# Designing a minibinder against ribosomal protein bL25

The binder covers a surface of mixed character on large ribosomal subunit protein bL25 from Planctomycetia. One part is largely nonpolar, formed by the end of a helix with nearby strands and loops, while the other is rich in charged side chains. The binder itself has 67 residues and three helices. All structures and all gains or losses in binding described here come from computation, and none has been checked by experiment.

Target sequence: MSEAIKLRVETRDPAKNKGTGTRASRRMRAAGRVPAVIYGHKQAVVTISLSAIDARSMIAAASHLAELDLGGQTETVLIRDVQWDHLGREIIHVDFARVNKEELIETEVEIDFKGDAVGVGDGGLLQPVIRSLRVKCPAGSIPDSIKIDVSGLKLGEGIHIRDLQVPQGVVVEAEPELLVVHVVAPSQEVESTEGEAVQPEVIKPERKDKDAD

Starting binder: SLEERLKREVERILEEYLPYANFEEFQLNIRIKLALRRYDRTGDIEDIKYTYELALKFRDSIERRRQ

Predicted structure:
């Protein structure tokens, strides 16, 4: 289940923020703070800072959203852009875009196959055809995965997009007839040799040759 | 093992290329990390192979833009 990472941030004096590379920004980074901005929703741009440690934790998290604590109110934001220094070692600036948690977004979500298919117990092979799905969902409710219970699948059966049970508020953007996963028989090359012969039996011998048809 | 080698390659690709990612590539980075988390839970070689394919897509997208 994906949750927004929560970060404490501090507002900055806009008059001192002259952009990347200014003395104020360099001093801020030297003190372990990363300058950032919050924009979007036709609201005024807010200039903030966050600790360099928190910025690293944010990037390391597998999270689409952050909740920024501004000292009495919170902003829900997407991480829109991250600037790194020229060596790729330090984060020097972050852009955040405001998002409403009920705002619909498009994203791609992994599929998590649950259970042991009956058909696999009968000698079949579970074969995923689609491993991720493009979905439209509320920004505050992005699932980590779409879970599909495969326990009832028999040999030769499959689950299609139309058969999925998706979380509330999530809409899958794929054709309903597309196959997601099925149970197939293993490849059986032995069967092809039987289909050929009625050859009388001889056999063996031999190092030989094979057939003809 | 192949699984350990693939996981190390995924991690190397993320570390090397993440500083150069645009917004869409950053979103793909999140998917890769979630897929790694799935592999850590399942231990299934097919999960880490899929994750590696995503990591290559991530790298190739960034390299195409930098050329």
């Amino acid at each position: 289940m994906s949750e927004a990472i929560k970060l404490r941030v501090e507002t900055r004096d806009p008059a001192k923020n002259k952009g990347t590379g200014t003395r104020a920004s360099r001093r801020m980074r030297a003190a372990g703070r990363v300058p950032a901005v919050i924009y979007g929703h036709k609201q005024a741009v807010v200039t903030i800072s966050l600790s360099a440690i928190d910025a690293r934790s944010m990037i390391a998290a597998a999270s689409h959203l952050a909740e920024l604590d501004l000292g009495g109110q919170t902003e829900t934001v997407l991480i829109r852009d991250v600037q790194w220094d020229h060596l790729g070692r330090e984060i020097i600036h972050v852009d955040f875009a405001r998002v409403n948690k009920e705002e619909l977004i498009e994203t791609e979500v992994e599929i998590d196959f649950k259970g042991d298919a009956v058909g696999v117990g009968d000698g079949g092979l579970l074969q995923p055809v689609i491993r991720s799905l493009r979905v439209k969902c509320p920004a505050g409710s992005i699932p980590d995965s779409i879970k599909i219970d495969v326990s009832g699948l028999k040999l030769g059966e499959g689950i299609h997009i139309r058969d999925l049970q998706v979380p509330q508020g999530v809409v899958v953007e794929a054709e309903p007839e597309l196959l997601v996963v099925h149970v197939v028989a293993p490849s059986q090359e032995v069967e092809s040799t039987e289909g050929e012969a009625v050859q009388p039996e001889v056999i063996k011998p031999e190092r030989k040759d094979k057939d003809a048809d | 093992s192949l699984e350990e080698r693939l996981k190390r390659e995924v991690e190397r690709i993320l570390e090397e290329y993440l500083p150069y990612a645009n917004f869409e590539e950053f979103q793909l980075n999140i998917r890769i990390k979630l897929a790694l988390r799935r592999y850590d839970r399942t231990g299934d070689i097919e999960d880490i192979k899929y994750t590696y394919e995503l990591a290559l897509k991530f790298r190739d997208s960034i390299e195409r833009r930098r050329q």

At the start, binder P19, F23, F26 and I30 lie on the largely nonpolar part, which includes target I59, A62, I79 and W84. Binder R31, R38, R41, D47 and Y50 meet the charged part, around target E108, E110, D112 and R131. Each step alters the parent, meaning the best design so far, and is judged against it.

1. What does Y50R do in the binder's third helix? It is predicted to destabilize the complex greatly, so the parent stays. Y50 hydrogen-bonds to target E110 and rests against E110 and R131, whereas the variant cannot be placed reliably on the target. Arginine could be attracted by the glutamate or repelled by the neighboring arginine, so the old contacts alone do not explain the result.

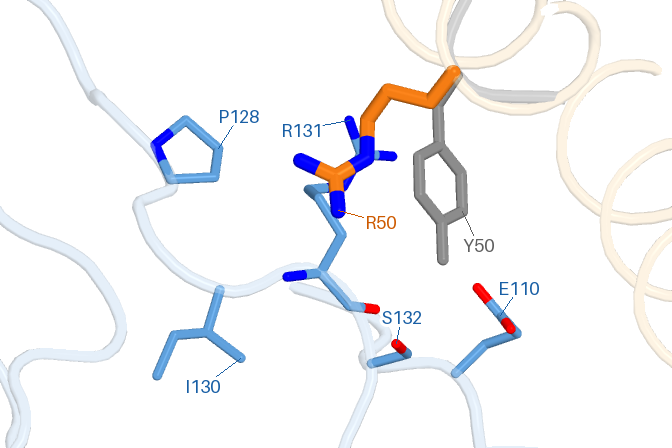
Y50R laid onto the parent's pose near target E110, R131 and S132, with the old side chain gray, the new one orange and target residues blue. Throughout, dashed lines are the polar contacts of just the one model drawn; only those that persist from model to model count as bonds in the text.

2. How does L18I fare in the first helix? The prediction is a much less stable complex, and leucine is retained. L18 only grazes target I59 and W84, yet no dependable binding arrangement emerges with isoleucine. Isoleucine branches closer to the backbone and suits helices less well, so the cost may lie in the binder's own shape.

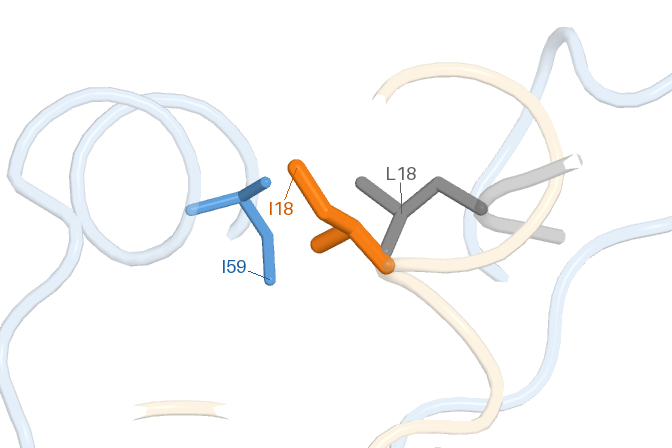
The L18I substitution beside target I59.

3. What follows from N29Y/A35L in the second helix? Together they are predicted to destabilize the complex sharply, and the pair is dropped. Neither N29 nor A35 keeps a steady contact with the target, and the variant's position is too uncertain to assign new ones. Both substitutions add bulk, but this step cannot separate their effects.

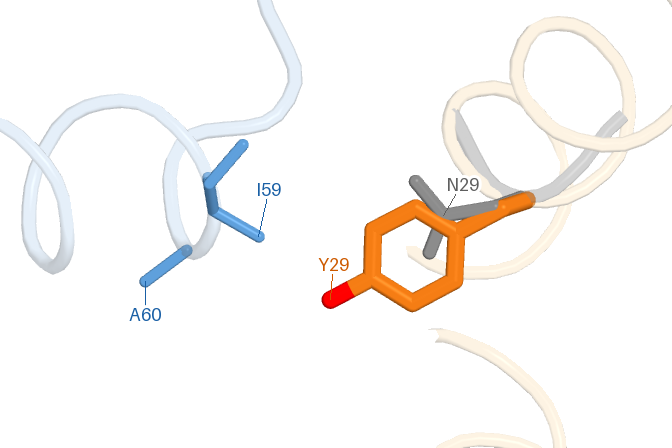
N29Y laid onto the parent's pose, with target I59 and A60.

4. What about N29Y/E63R, in the second and third helices? This pair is predicted to stabilize the complex, and both substitutions enter the parent. Where N29 has no lasting contact, Y29 lies against target I59 and A62 and hydrogen-bonds to the I59 backbone. Binder position 63 stays clear of the target before and after. Elsewhere, binder L18 settles against target W84 and binder K33 against target A62. K33 gives up its own hydrogen bond to the I59 backbone, binder Q27 loses one to target H64, and binder R41 is no longer near the like charge of target K114. Tyrosine plausibly helps by covering nonpolar surface while satisfying a backbone group, although its contribution is not isolated from that of E63R.

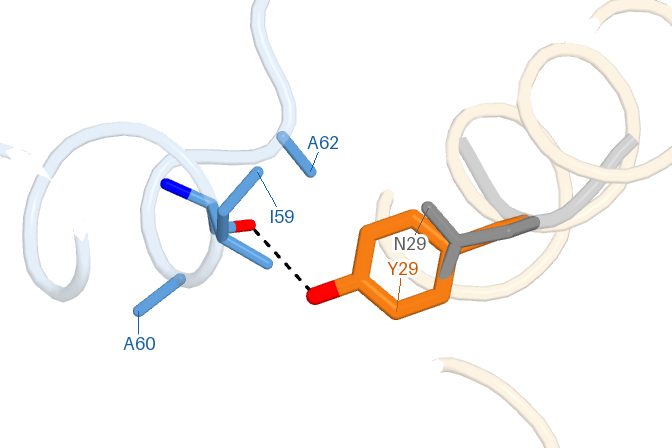
N29Y with target I59, A60 and A62.

5. How does the complex respond to F26H/K33F in the second helix? A large destabilization is predicted, and neither substitution is kept. In the parent, F26 sits against target I59 and I79 and K33 against target A62, but the variant has no well-defined placement. The smaller, more polar histidine is probably a poor partner for two isoleucines, though K33F could also be responsible.

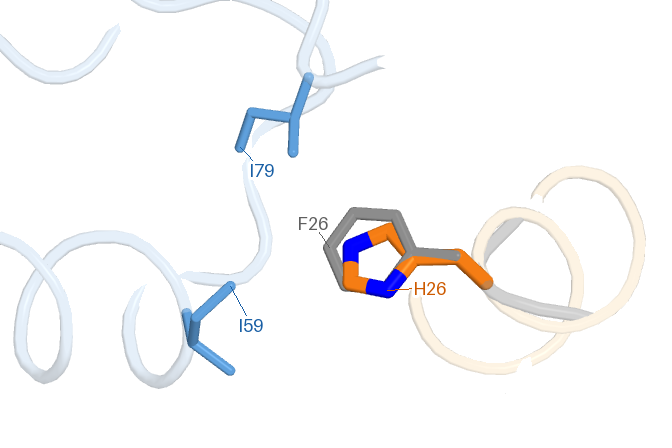
F26H overlaid on the parent's pose, beside target I59 and I79.

6. What is the effect of R31Y in the second helix? It is predicted to destabilize the complex severely, so arginine remains. In the starting design, R31 forms salt bridges with target E108 and E110 and a hydrogen bond to S132. No trustworthy bound structure is found with Y31. A neutral ring cannot balance two acidic side chains, which is a likely reason for the loss.

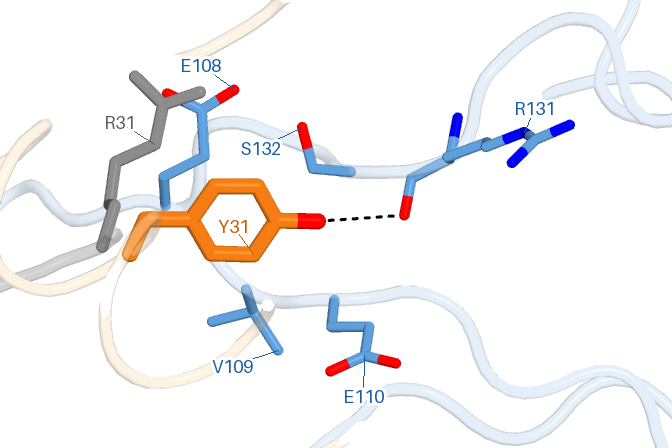
R31Y among target E108, E110, R131 and S132.

7. What does A35L do by itself? The modelled complex is strongly destabilized, and the parent is unchanged. A35, in the second helix, has no steady target contact, and the leucine variant finds no convincing position, so contacts offer no explanation. A larger side chain may crowd its surroundings, which would also fit the result of step 3.

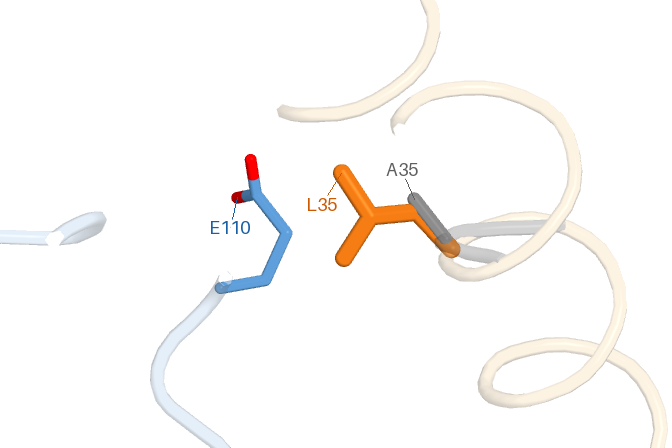
A35L laid onto the parent's pose near target E110.

8. How does P19Y in the first helix turn out? It is expected to destabilize the complex considerably and is discarded. P19 nestles against target W84 and G88, while the tyrosine variant cannot be positioned with confidence. The compact proline ring may fit against this strand and loop in a way that a long aromatic side chain cannot. Replacing it also removes a constraint on the binder's backbone.

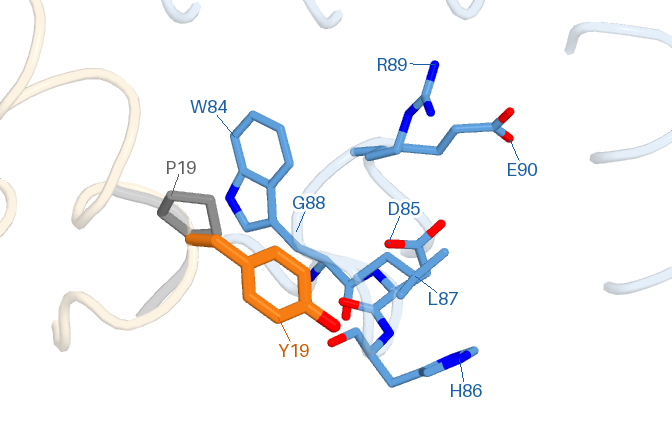
P19Y overlaid on the parent's pose, with the target stretch from W84 to E90.

9. Does E46Y in the third helix change anything? It is predicted to stabilize the complex and is carried forward. Glutamate and tyrosine both merely brush target R131, so the contacts do not account for the gain. Removing a negative charge might suit a target region with several acidic residues, but that is only an inference.

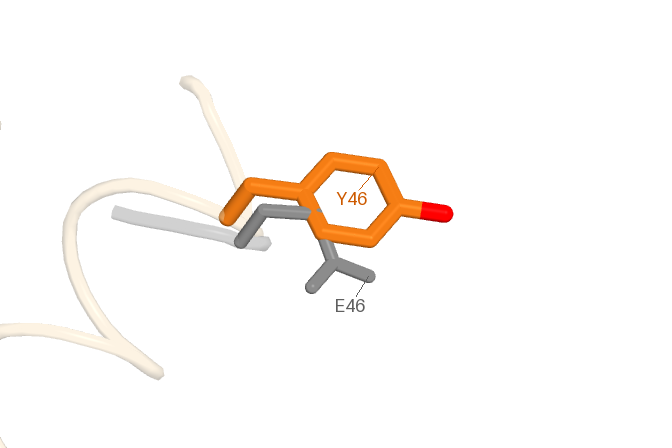
E46Y, with no target residue close enough to be drawn.

10. What comes of P19W/R37I, in the first and second helices? The pair is predicted to destabilize the complex greatly and is set aside. In the parent, P19 touches target W84 and G88, and R37 hydrogen-bonds to the backbone of target A61. The variant's binding arrangement is unresolved. Tryptophan may be too bulky, as suspected for tyrosine in step 8, and an isoleucine side chain cannot donate a hydrogen bond, so either substitution could contribute.

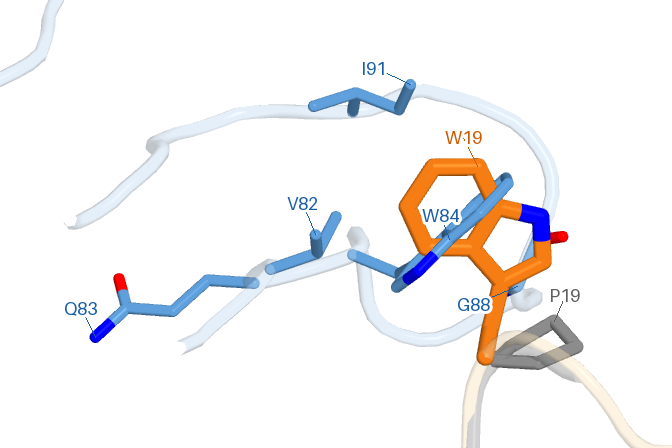
P19W laid onto the parent's pose, near target V82, W84, G88 and I91.

11. How does Y29W in the second helix compare with the parent? It is predicted to leave the complex far less stable, so tyrosine stays. W29 still lies against target I59 and A62, but the hydrogen bond to the I59 backbone disappears, and binder F23 loses contact with target L78. This suggests that an aromatic surface alone is not enough, and that tyrosine's size and hydroxyl group suit the end of this target helix.

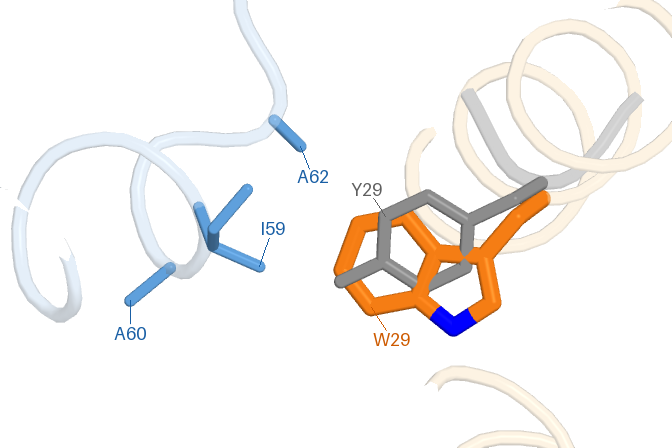
Y29W with target I59, A60 and A62.

12. What happens with Y46T/Y50L in the third helix? Marked destabilization is predicted, and the parent keeps both tyrosines. T46 loses the faint contact that Y46 has with target R131. L50 only skims target E110 and R131, where Y50 rests against both, and the binder shifts on the target. A shorter, purely nonpolar side chain at position 50 seems ill suited to these charged neighbors, but the effect of Y46T cannot be separated out.

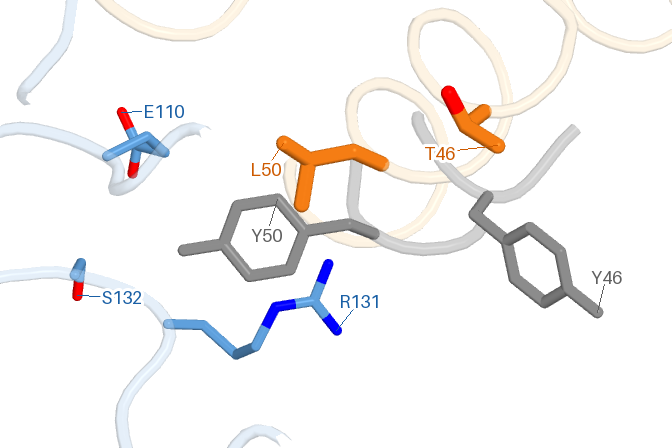
Y46T/Y50L with target E110, R131 and S132.

13. What does Y50K do at the same site? Lysine is predicted to destabilize the complex substantially and is not adopted. K50 stays against target E110 and gains a salt bridge to it, but loses the contact that tyrosine makes with target R131. The new charge pair apparently does not make up for that loss, perhaps because a slender, flexible lysine offers less surface than a ring.

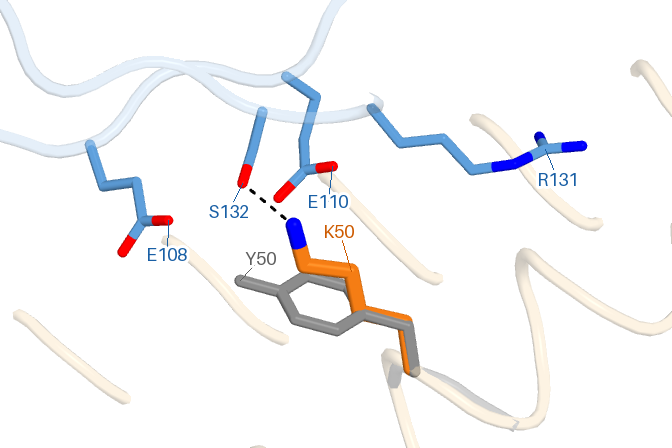
Y50K with the old binder laid onto the new pose, near target E108, E110, R131 and S132.

14. How does F23Q/R31H in the second helix fare? The computed complex is heavily destabilized, so the parent stands. There, F23 lies against target L78 and R80, while R31 both touches and forms salt bridges with target E108 and E110. The variant yields no reliable placement. Glutamine removes an aromatic surface, and histidine is shorter than arginine and mostly uncharged, so both parts of the interface may suffer.

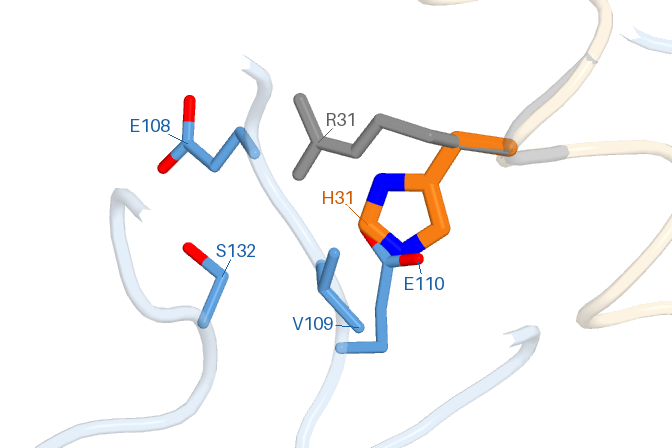
R31H overlaid on the parent's pose, with target E108, E110 and S132.

15. What is the result of R31N alone? It is predicted to destabilize the complex by a wide margin, and R31 is retained. N31 touches and hydrogen-bonds to target E108, but the salt bridges to E108 and E110 are gone. The binder also moves, separating its L34 from target D144 and its Y50 from target E110. Taken with the tyrosine and histidine variants, this suggests that the position needs reach and positive charge as well as polarity.

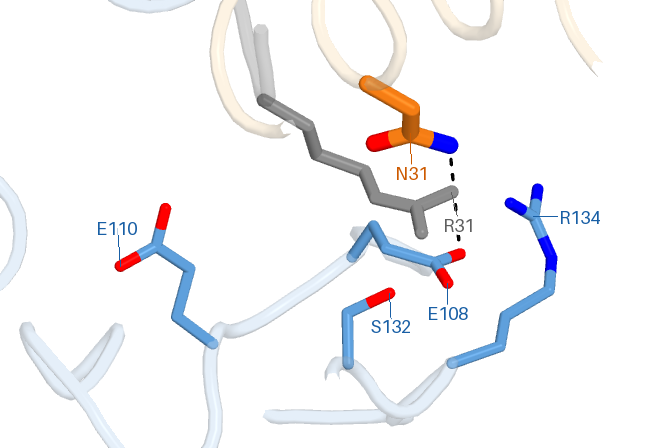
R31N with target E108, E110, S132 and R134.

16. What does Y50R do in the present parent? Here it is predicted to stabilize the complex, and it is kept. Y50 rests against target E110 and R131, whereas R50 forms a salt bridge with E110 and still lies against R131 despite their like charges. Binder L54 gains a contact with target E110, although binder D47 comes near the like charge of target D112. Arginine's flat charged group may provide both the salt bridge seen with lysine and the R131 contact seen with tyrosine, neither of which leucine supplies well. The same substitution has the opposite outcome in step 1, where the parent lacks N29Y/E46Y/E63R. Its effect therefore seems to depend on the rest of the binder, though the contacts do not reveal how.

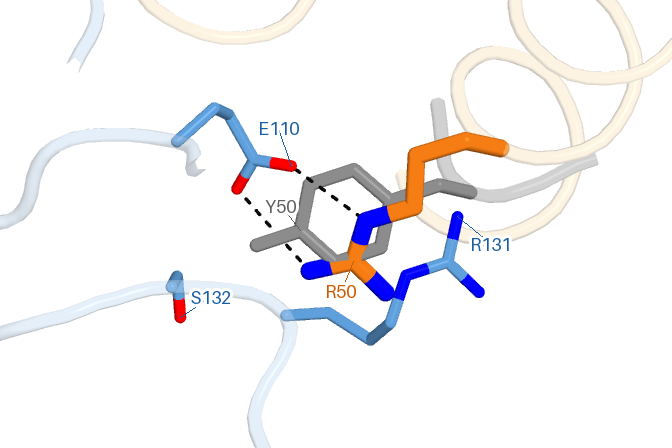
Y50R with target E110, R131 and S132.

The best design overall carries N29Y/E46Y/Y50R/E63R. Its interface is modelled with confidence, and it is predicted to form a far more stable complex than the starting binder.

Final binder: SLEERLKREVERILEEYLPYANFEEFQLYIRIKLALRRYDRTGDIYDIKRTYELALKFRDSIRRRRQ

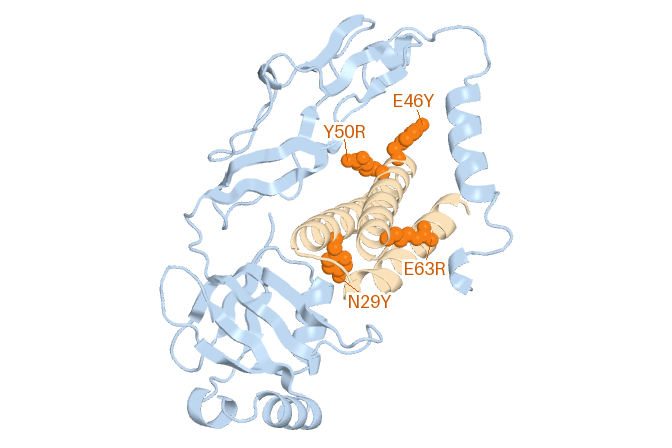
The whole final complex, with the target pale blue, the binder pale orange and the side chains that differ from the start as orange spheres.

What, then, does this target want from a binder? On the largely nonpolar part, the predictions favor closely fitted side chains: leucine at binder position 18 against target I59 and W84, proline at 19 against W84 and G88, and tyrosine at 29 to cover I59 and A62 while bonding to the I59 backbone. Binder F23, F26, I30 and K33 extend this contact, and R37 bonds to the backbone of target A61, though none of these is tested alone.

On the charged part, the predictions favor arginine at binder position 31, reaching target E108 and E110. They also favor arginine at 50, against target E110 and R131, but only in the design that already carries N29Y/E46Y/E63R. Tyrosine is preferred to glutamate at 46, for reasons that remain unclear. In the binder, the predictions argue against isoleucine at 18, large aromatics at 19, tryptophan at 29, neutral residues at 31, leucine at 35, and side chains at 50 that give up close contact with target R131.